Fitting a nanobody to an acorn worm protein

The surface this nanobody covers on leukocyte cysteine proteinase inhibitor 1-like, from Ptychodera flava, comprises a largely acidic stretch of helix, the partly hydrophobic loop after it, and nearby strand residues. Every structure and effect here is computed, and none is measured.

Target, possibly one domain of the protein: MDTDLQDGVLGGWTKPQPPTPEVQEMLTSLKEAIEDKAGIFFDTFEVKTYSTQVASGTNYRIKVHVGDDMYIHVRLFENQKGKINLRSVKINKTDDDMF

Starting nanobody: QVQLQESGGGVVGPGGSLRLACAFSGRTLSSYTIAWFRQTPGEERDFVAAIRGSDGRTSYGDFVEGRFTITRDNAKNTVNLQMNFLKPEDTADYYCAAGASNRRYSDLDYWGQGTQVTVSS

A model of the two together, with the target as the first chain:
């Protein structure tokens, strides 16, 4: 069973969603932390798609377009008080790569 | 063609300071990321610091711990590394490098010849 694709299942990830201003703003607030972790300064920094998963707060998987055909995958956790923690940054992705 | 020339290396006692310079020529630094690396013989290069030429955004290696400051001077087309509170562990060849945006600091296109920093008691 592939829980990463089961929308609405308890503990599953949503299907990929289009960007919203709220998710973009959340991502942008972490740009410097993401750049430091990636070892890259990004000129473009735009959400392409994202998924969420309900846990003790909210987990995010975010595909981010960073220029030309380069993407990164970012994982964040937002706790119940709204605090955002950067969990991981994976670089050298293409648009076709699954998060 | 882009060329990089380091200067300012030398010998200093522990706790001392040095200021390295990287002269960037052939193009203006404003469209490049410029970084400093260091290397001792037989070891991998360590990332020291990077600066984006366009806006001055900086990033530092963990071992720097606030002791070094990277700055740019667009008028002189140079990037500087101010190194304070130097330790014997900072002894290395220091290299500047440059490349386009969206490149990992370790994979930049242009590299200087290096300048030796020696910290000895």
């Amino acid at each position: 069973m592939d829980t990463d694709l089961q929308d609405g299942v308890l503990g599953g990830w949503t299907k990929p969603q289009p960007p919203t201003p709220e998710v973009q703003e959340m991502l942008t607030s972490l740009k410097e932390a993401i750049e430091d972790k990636a070892g890259i300064f990004f000129d473009t920094f735009e959400v392409k798609t994202y998924s969420t998963q309900v846990a003790s707060g909210t987990n995010y998987r975010i595909k981010v377009h960073v220029g030309d055909d380069m993407y990164i995958h970012v994982r964040l956790f937002e706790n119940q008080k709204g605090k955002i923690n950067l969990r991981s940054v994976k670089i050298n992705k293409t648009d076709d790569d699954m998060f | 063609q882009v060329q990089l020339q380091e200067s300012g290396g030398g010998v200093v006692g522990p706790g001392g300071s040095l200021r390295l310079a990287c002269a960037f020529s052939g193009r203006t630094l404003s469209s490049y990321t410029i970084a400093w690396f260091r290397q001792t013989p037989g070891e991998e290069r360590d990332f020291v610091a990077a600066i984006r030429g366009s806006d001055g955004r900086t990033s530092y290696g963990d071992f720097v711990e606030g002791r070094f400051t990277i700055t740019r001077d667009n008028a002189k087309n140079t990037v500087n590394l101010q190194m304070n509170f130097l330790k014997p562990e900072d002894t290395a060849d220091y290299y500047c490098a440059a490349g386009a945006s969206n490149r990992r600091y370790s994979d930049l296109d242009y590299w200087g010849q290096g300048t030796q920093v020696t910290v000895s008691s």

Numbering runs sequentially along each chain, without an antibody scheme. The target's helix supplies Lys31, Glu32, Glu35 and Asp36, its loop runs from Gly39 to Asp43, and Val66 and Met70 lie in strands. Each design mutates the nanobody that is best so far, the incumbent, and is compared with it.

Is the effect of p.Thr33Val on affinity positive, negative, or null? Prediction: positive. This CDR1 residue rests against the target's Phe41 before and after. Valine replaces a hydroxyl with a methyl, which plausibly suits an aromatic neighbour better. This design becomes the incumbent.

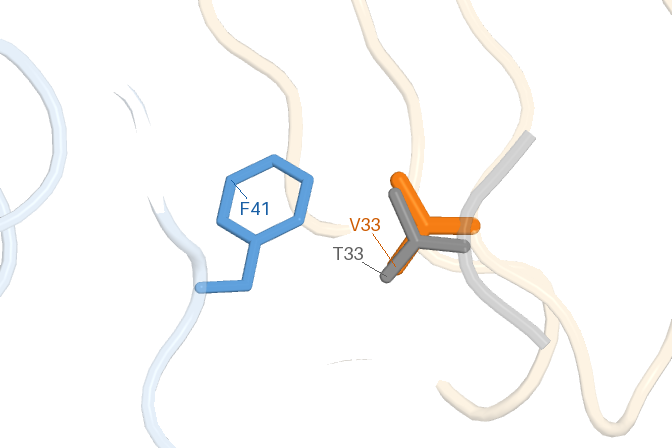
The p.Thr33Val mutation beside Phe41, with the old side chain gray, the new one orange and target residues blue. Each close-up shows one of several predicted models, with close polar atoms joined by dashes; some don't hold up in repeat predictions, and the text doesn't count them.

Does p.Ala100Gln strengthen or weaken the complex? Prediction: it does neither appreciably. Neither alanine nor glutamine at this CDR3 position keeps steady contact with the target, so the incumbent stands.

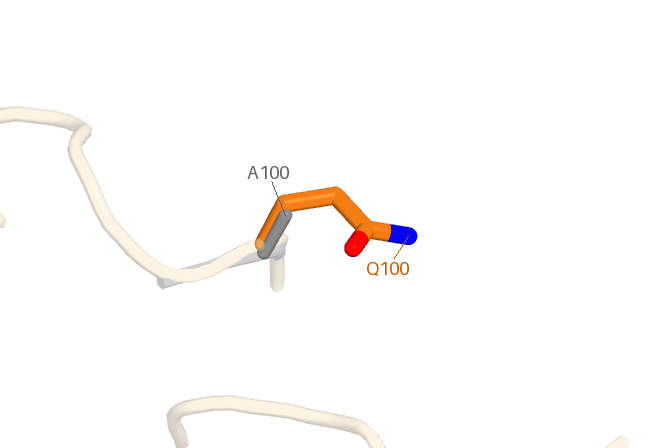
The p.Ala100Gln mutation, with no target residue near enough to draw.

After p.Ser101Val + p.Arg104Pro + p.Tyr105Phe, does binding go down? Prediction: no, it goes up. In CDR3, Val101 lies against the target's Asp43, to which serine hydrogen-bonded. Pro104 keeps arginine's contact with target Ile40 but loses Ile91. Phe105, like tyrosine, forms a backbone-to-backbone hydrogen bond with target Gly39 and presses against Gly39, Ile40 and Phe41. The nanobody's Arg52 loses its hydrogen bond to the target's Phe42 backbone.

Less polar side chains may suit this patch, and proline may stiffen CDR3, but no single mutation can take the credit. All three join Val33 in the incumbent.

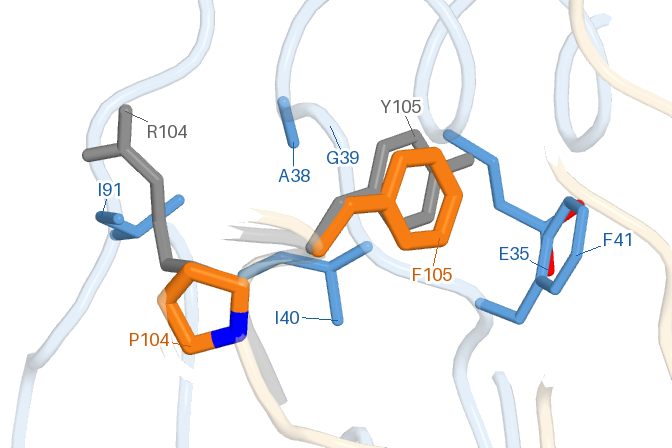
The p.Tyr105Phe and p.Arg104Pro mutations near target Gly39, Ile40, Phe41 and Ile91.

What is the effect of p.Ser59Gly on affinity? Prediction: strongly negative. In CDR2, Ser59 hydrogen-bonds to the target's Asp36 and nestles against Phe41. Glycine hardly reaches either, suggesting that even this small side chain matters. Serine stays.

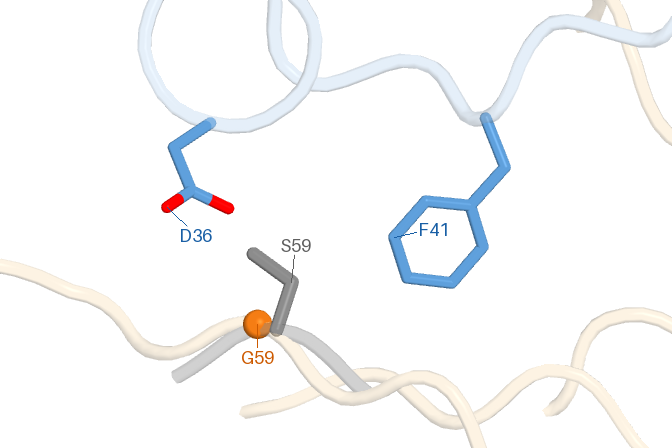
The p.Ser59Gly mutation beside target Asp36 and Phe41.

Does p.Ser59Asp strengthen or weaken the complex? Prediction: it weakens it greatly. Serine's contacts give way to a negative charge close to the target's Asp36, and the nanobody shifts position. Repulsion is the likely cause, and the incumbent holds.

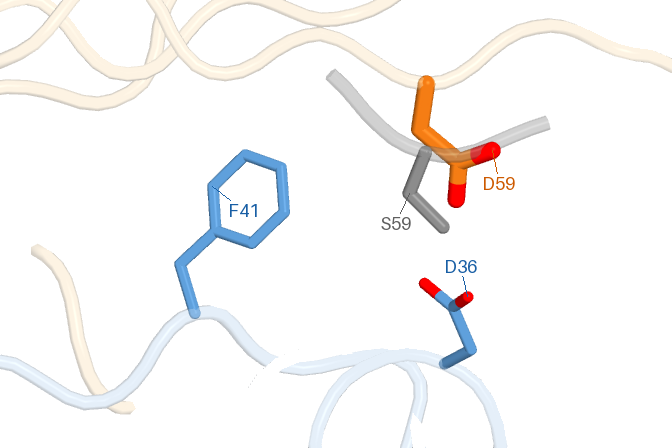
The p.Ser59Asp mutation beside target Asp36 and Phe41.

After p.Ser59Arg + p.Asn102Leu + p.Phe105Gly, does binding fall? Prediction: yes, steeply. No reliable binding arrangement emerges, so we can reason only from what is replaced. Besides Ser59 and the Phe105 ring, that includes CDR3's Asn102, which pairs backbones with target Phe41, hydrogen-bonds to the backbones of Asp43 and Val66, and touches Met70. Any of these losses could contribute, and none of the mutations is kept.

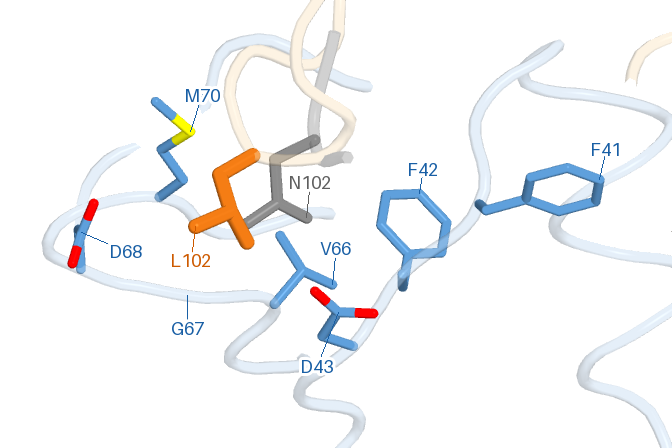
The p.Asn102Leu mutation near target Phe41, Asp43, Val66 and Met70.

Is the effect of p.Arg52Leu + p.Thr58Ser + p.Arg103Phe on affinity positive, negative, or null? Prediction: strongly negative. In the incumbent, CDR2's Arg52 leans on target Phe41, despite the like charge of target Lys31 nearby. Thr58 in CDR2 and Arg103 in CDR3 merely graze the target. The variant's placement is too uncertain for contacts to explain the loss, and it is set aside.

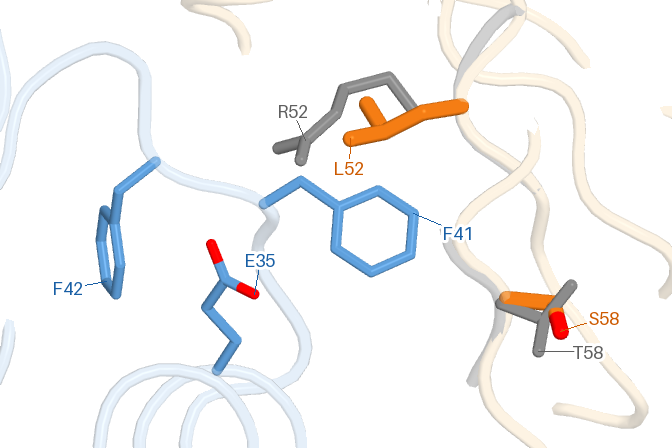
The p.Arg52Leu and p.Thr58Ser mutations, overlaid on the earlier design's pose, near target Glu35, Phe41 and Phe42.

Does p.Phe105Ile strengthen or weaken the complex? Prediction: it weakens it sharply. Isoleucine keeps the backbone bond to target Gly39 and still meets Gly39 and Phe41, but loses Ile40. The nanobody's Arg52 regains its bond to the Phe42 backbone, apparently without compensating. A branched side chain seems to cover this loop less well than a flat ring, so Phe105 remains.

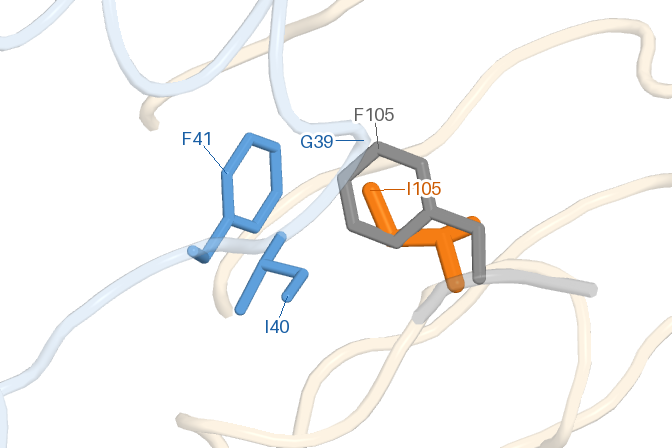
The p.Phe105Ile mutation against target Gly39, Ile40 and Phe41.

Does binding go down after p.Arg57His? Prediction: yes, a long way. CDR2's Arg57 forms salt bridges with the target's Glu35 and Asp36 and hydrogen-bonds to the Glu32 backbone. Histidine retains the packing against Glu32 and Phe41, but its only polar link is a hydrogen bond to Glu35. Shorter and mostly neutral, it probably cannot satisfy this acidic helix. Arginine stays.

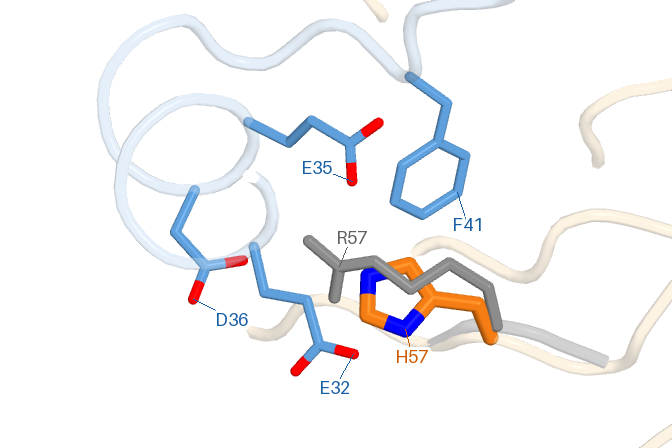
The p.Arg57His mutation facing target Glu32, Glu35, Asp36 and Phe41.

How does p.Phe105Leu affect affinity? Prediction: very negatively. Leucine keeps the contacts with target Gly39 but loses Ile40 and Phe41, and the nanobody's Pro104 also slips off Ile40. Arg52's recovered bond to the Phe42 backbone again fails to make up the difference. Hydrophobicity alone appears insufficient, and the incumbent stands.

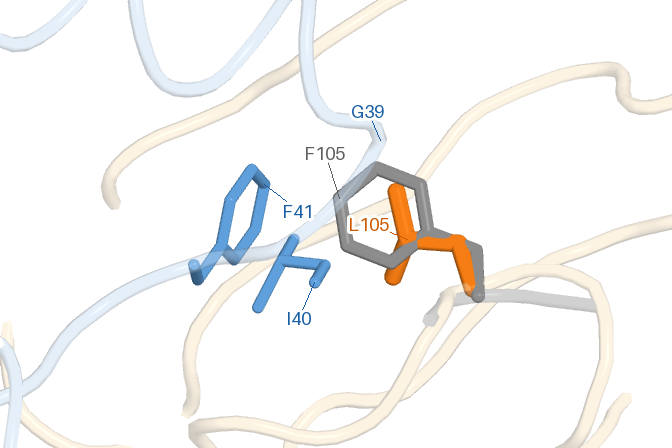
The p.Phe105Leu mutation against target Gly39, Ile40 and Phe41.

Does p.Val33Thr + p.Ile51Leu + p.Phe105Trp strengthen or weaken the complex? Prediction: it weakens it. Thr33 still meets target Phe41, CDR2 position 51 still only brushes it, and tryptophan preserves phenylalanine's contacts. The nanobody's Ser59, however, comes away from Phe41. Undoing the earlier gain at position 33 may contribute, so we cannot single out the larger ring. The incumbent is unchanged.

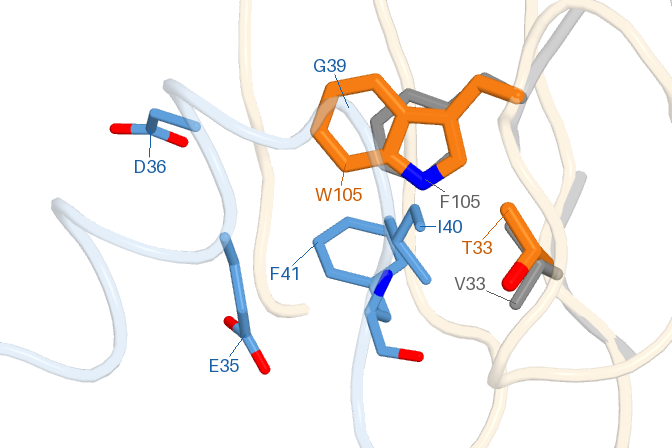
The p.Phe105Trp and p.Val33Thr mutations near target Gly39, Ile40 and Phe41.

After p.Arg52His + p.Asn102Val + p.Arg103Phe, does binding drop? Prediction: yes, severely. Valine lacks Asn102's hydrogen-bonding amide, and Arg52's contact with target Phe41 is put at risk. With no trustworthy model of the complex, the cause remains open, and the design is dropped.

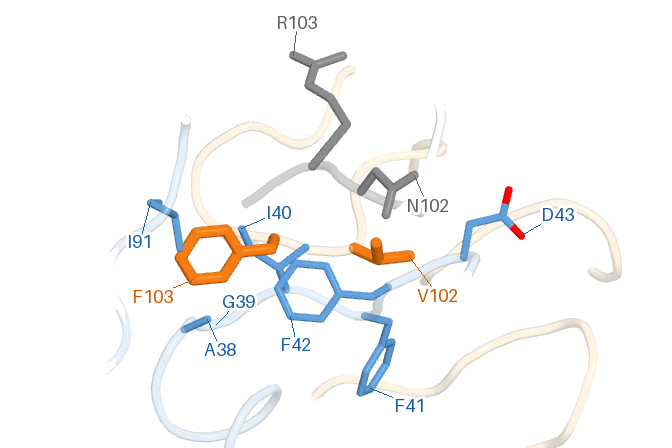
The p.Asn102Val and p.Arg103Phe mutations, overlaid on the earlier design's pose, near target Gly39, Ile40, Phe41 and Asp43.

Is the effect of p.Arg57Lys + p.Asn102Thr + p.Pro104Thr on affinity positive, negative, or null? Prediction: strongly negative. The mutations alter the nanobody's salt-bridging arginine, its hydrogen-bonding asparagine and the proline against target Ile40. Retaining charge at 57 and polarity at 102 does not rescue the combination, whose docking is too doubtful to say more. The incumbent holds.

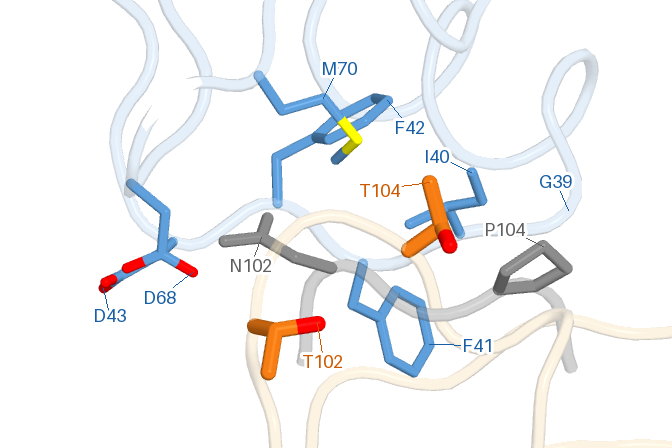
The p.Asn102Thr and p.Pro104Thr mutations, overlaid on the earlier design's pose, near target Ile40, Phe41, Asp43 and Met70.

Does p.Val101Arg + p.Arg103Leu + p.Phe105Leu strengthen or weaken the complex? Prediction: it weakens it greatly. Arginine might in principle pair with target Asp43, where Val101 sits, but no dependable binding geometry appears. Leu105 is already costly alone and may account for much of the loss. Nothing is carried forward.

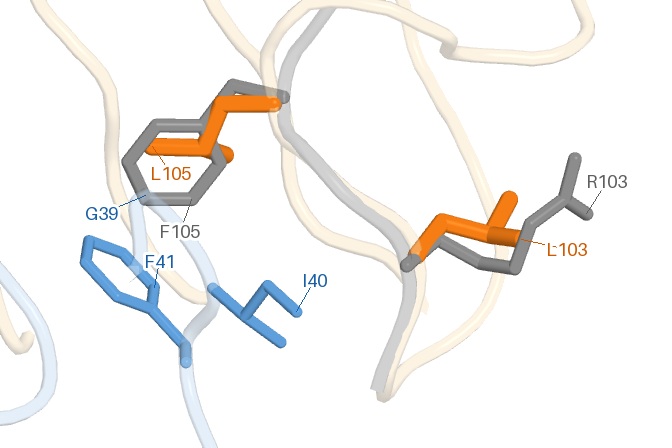
The p.Phe105Leu and p.Arg103Leu mutations near target Gly39, Ile40 and Phe41.

Does binding go down after p.Asn102Phe? Prediction: yes. Asparagine's hydrogen bonds to the target backbone disappear, and the ring only skims Ile40, Phe41 and Met70. The nanobody's Val101 leaves Asp43, and Arg52 moves away from Lys31. The site seems to need a compact polar group, so Asn102 stays.

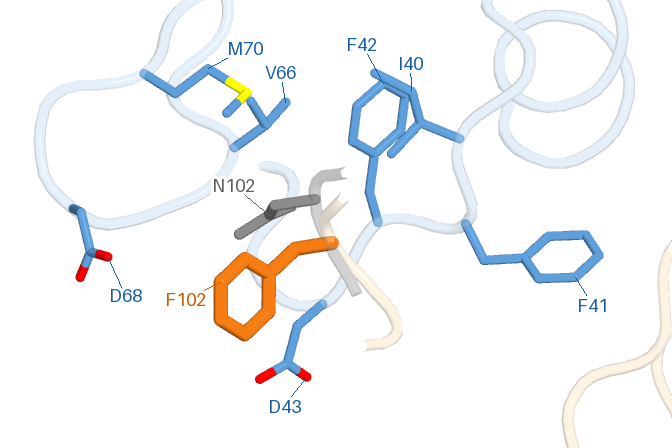
The p.Asn102Phe mutation near target Phe41, Asp43, Val66 and Met70.

What does p.Arg52Met + p.Arg57Lys + p.Ser59Lys do to affinity? Prediction: it lowers it. Met52 keeps contact with target Phe41 without a charge near Lys31. Lys57, however, now approaches Lys31 and, while bridging to Glu35, loses Asp36 and Glu32. Lys59 forms salt bridges with Glu35 and Asp36, and the nanobody's Asn102 gains contact with Phe42 and Val66. Perhaps the lysines cannot replace Arg57's network, though the effects cannot be separated. The incumbent stands.

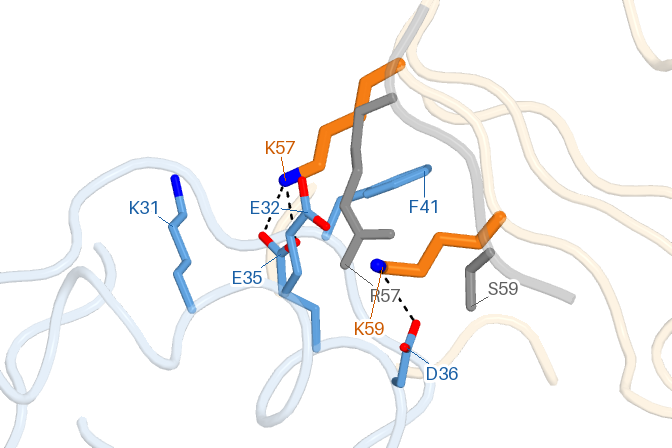
The p.Arg57Lys and p.Ser59Lys mutations facing target Lys31, Glu32, Glu35, Asp36 and Phe41.

The best design overall is p.Thr33Val + p.Ser101Val + p.Arg104Pro + p.Tyr105Phe. It is predicted to bind far better than the starting nanobody, with moderate confidence in the modelled interface.

Final nanobody: QVQLQESGGGVVGPGGSLRLACAFSGRTLSSYVIAWFRQTPGEERDFVAAIRGSDGRTSYGDFVEGRFTITRDNAKNTVNLQMNFLKPEDTADYYCAAGAVNRPFSDLDYWGQGTQVTVSS

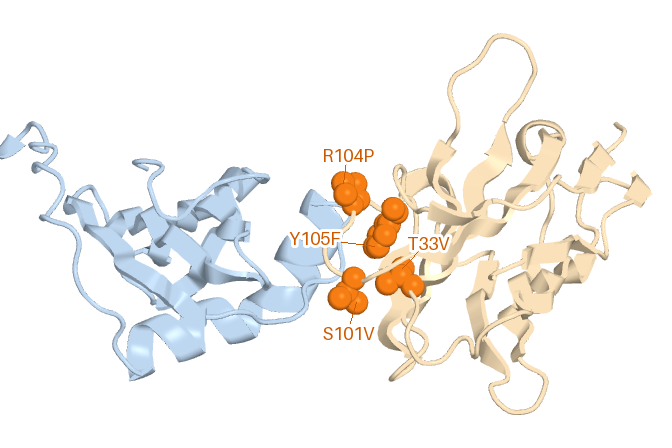
The final complex, with the target pale blue, the nanobody pale orange and the side chains that differ from the start as orange spheres.

What does this target want from a binder? The predictions favor surrounding its Phe41 with nanobody residues 33, 50, 52, 57, 59 and 105, with valine preferred to threonine at 33. For the acidic helix, they favor arginine at 57 and a small hydrogen-bond donor, serine, at 59. For the loop, they favor asparagine at 102 to bond with exposed backbone, and an aromatic ring at 105 spanning Gly39, Ile40 and Phe41. Val101, Pro104 and Phe105 improve the prediction as a group.

They count against an acid or glycine at 59, histidine at 57, a bulky ring at 102, and leucine or isoleucine at 105.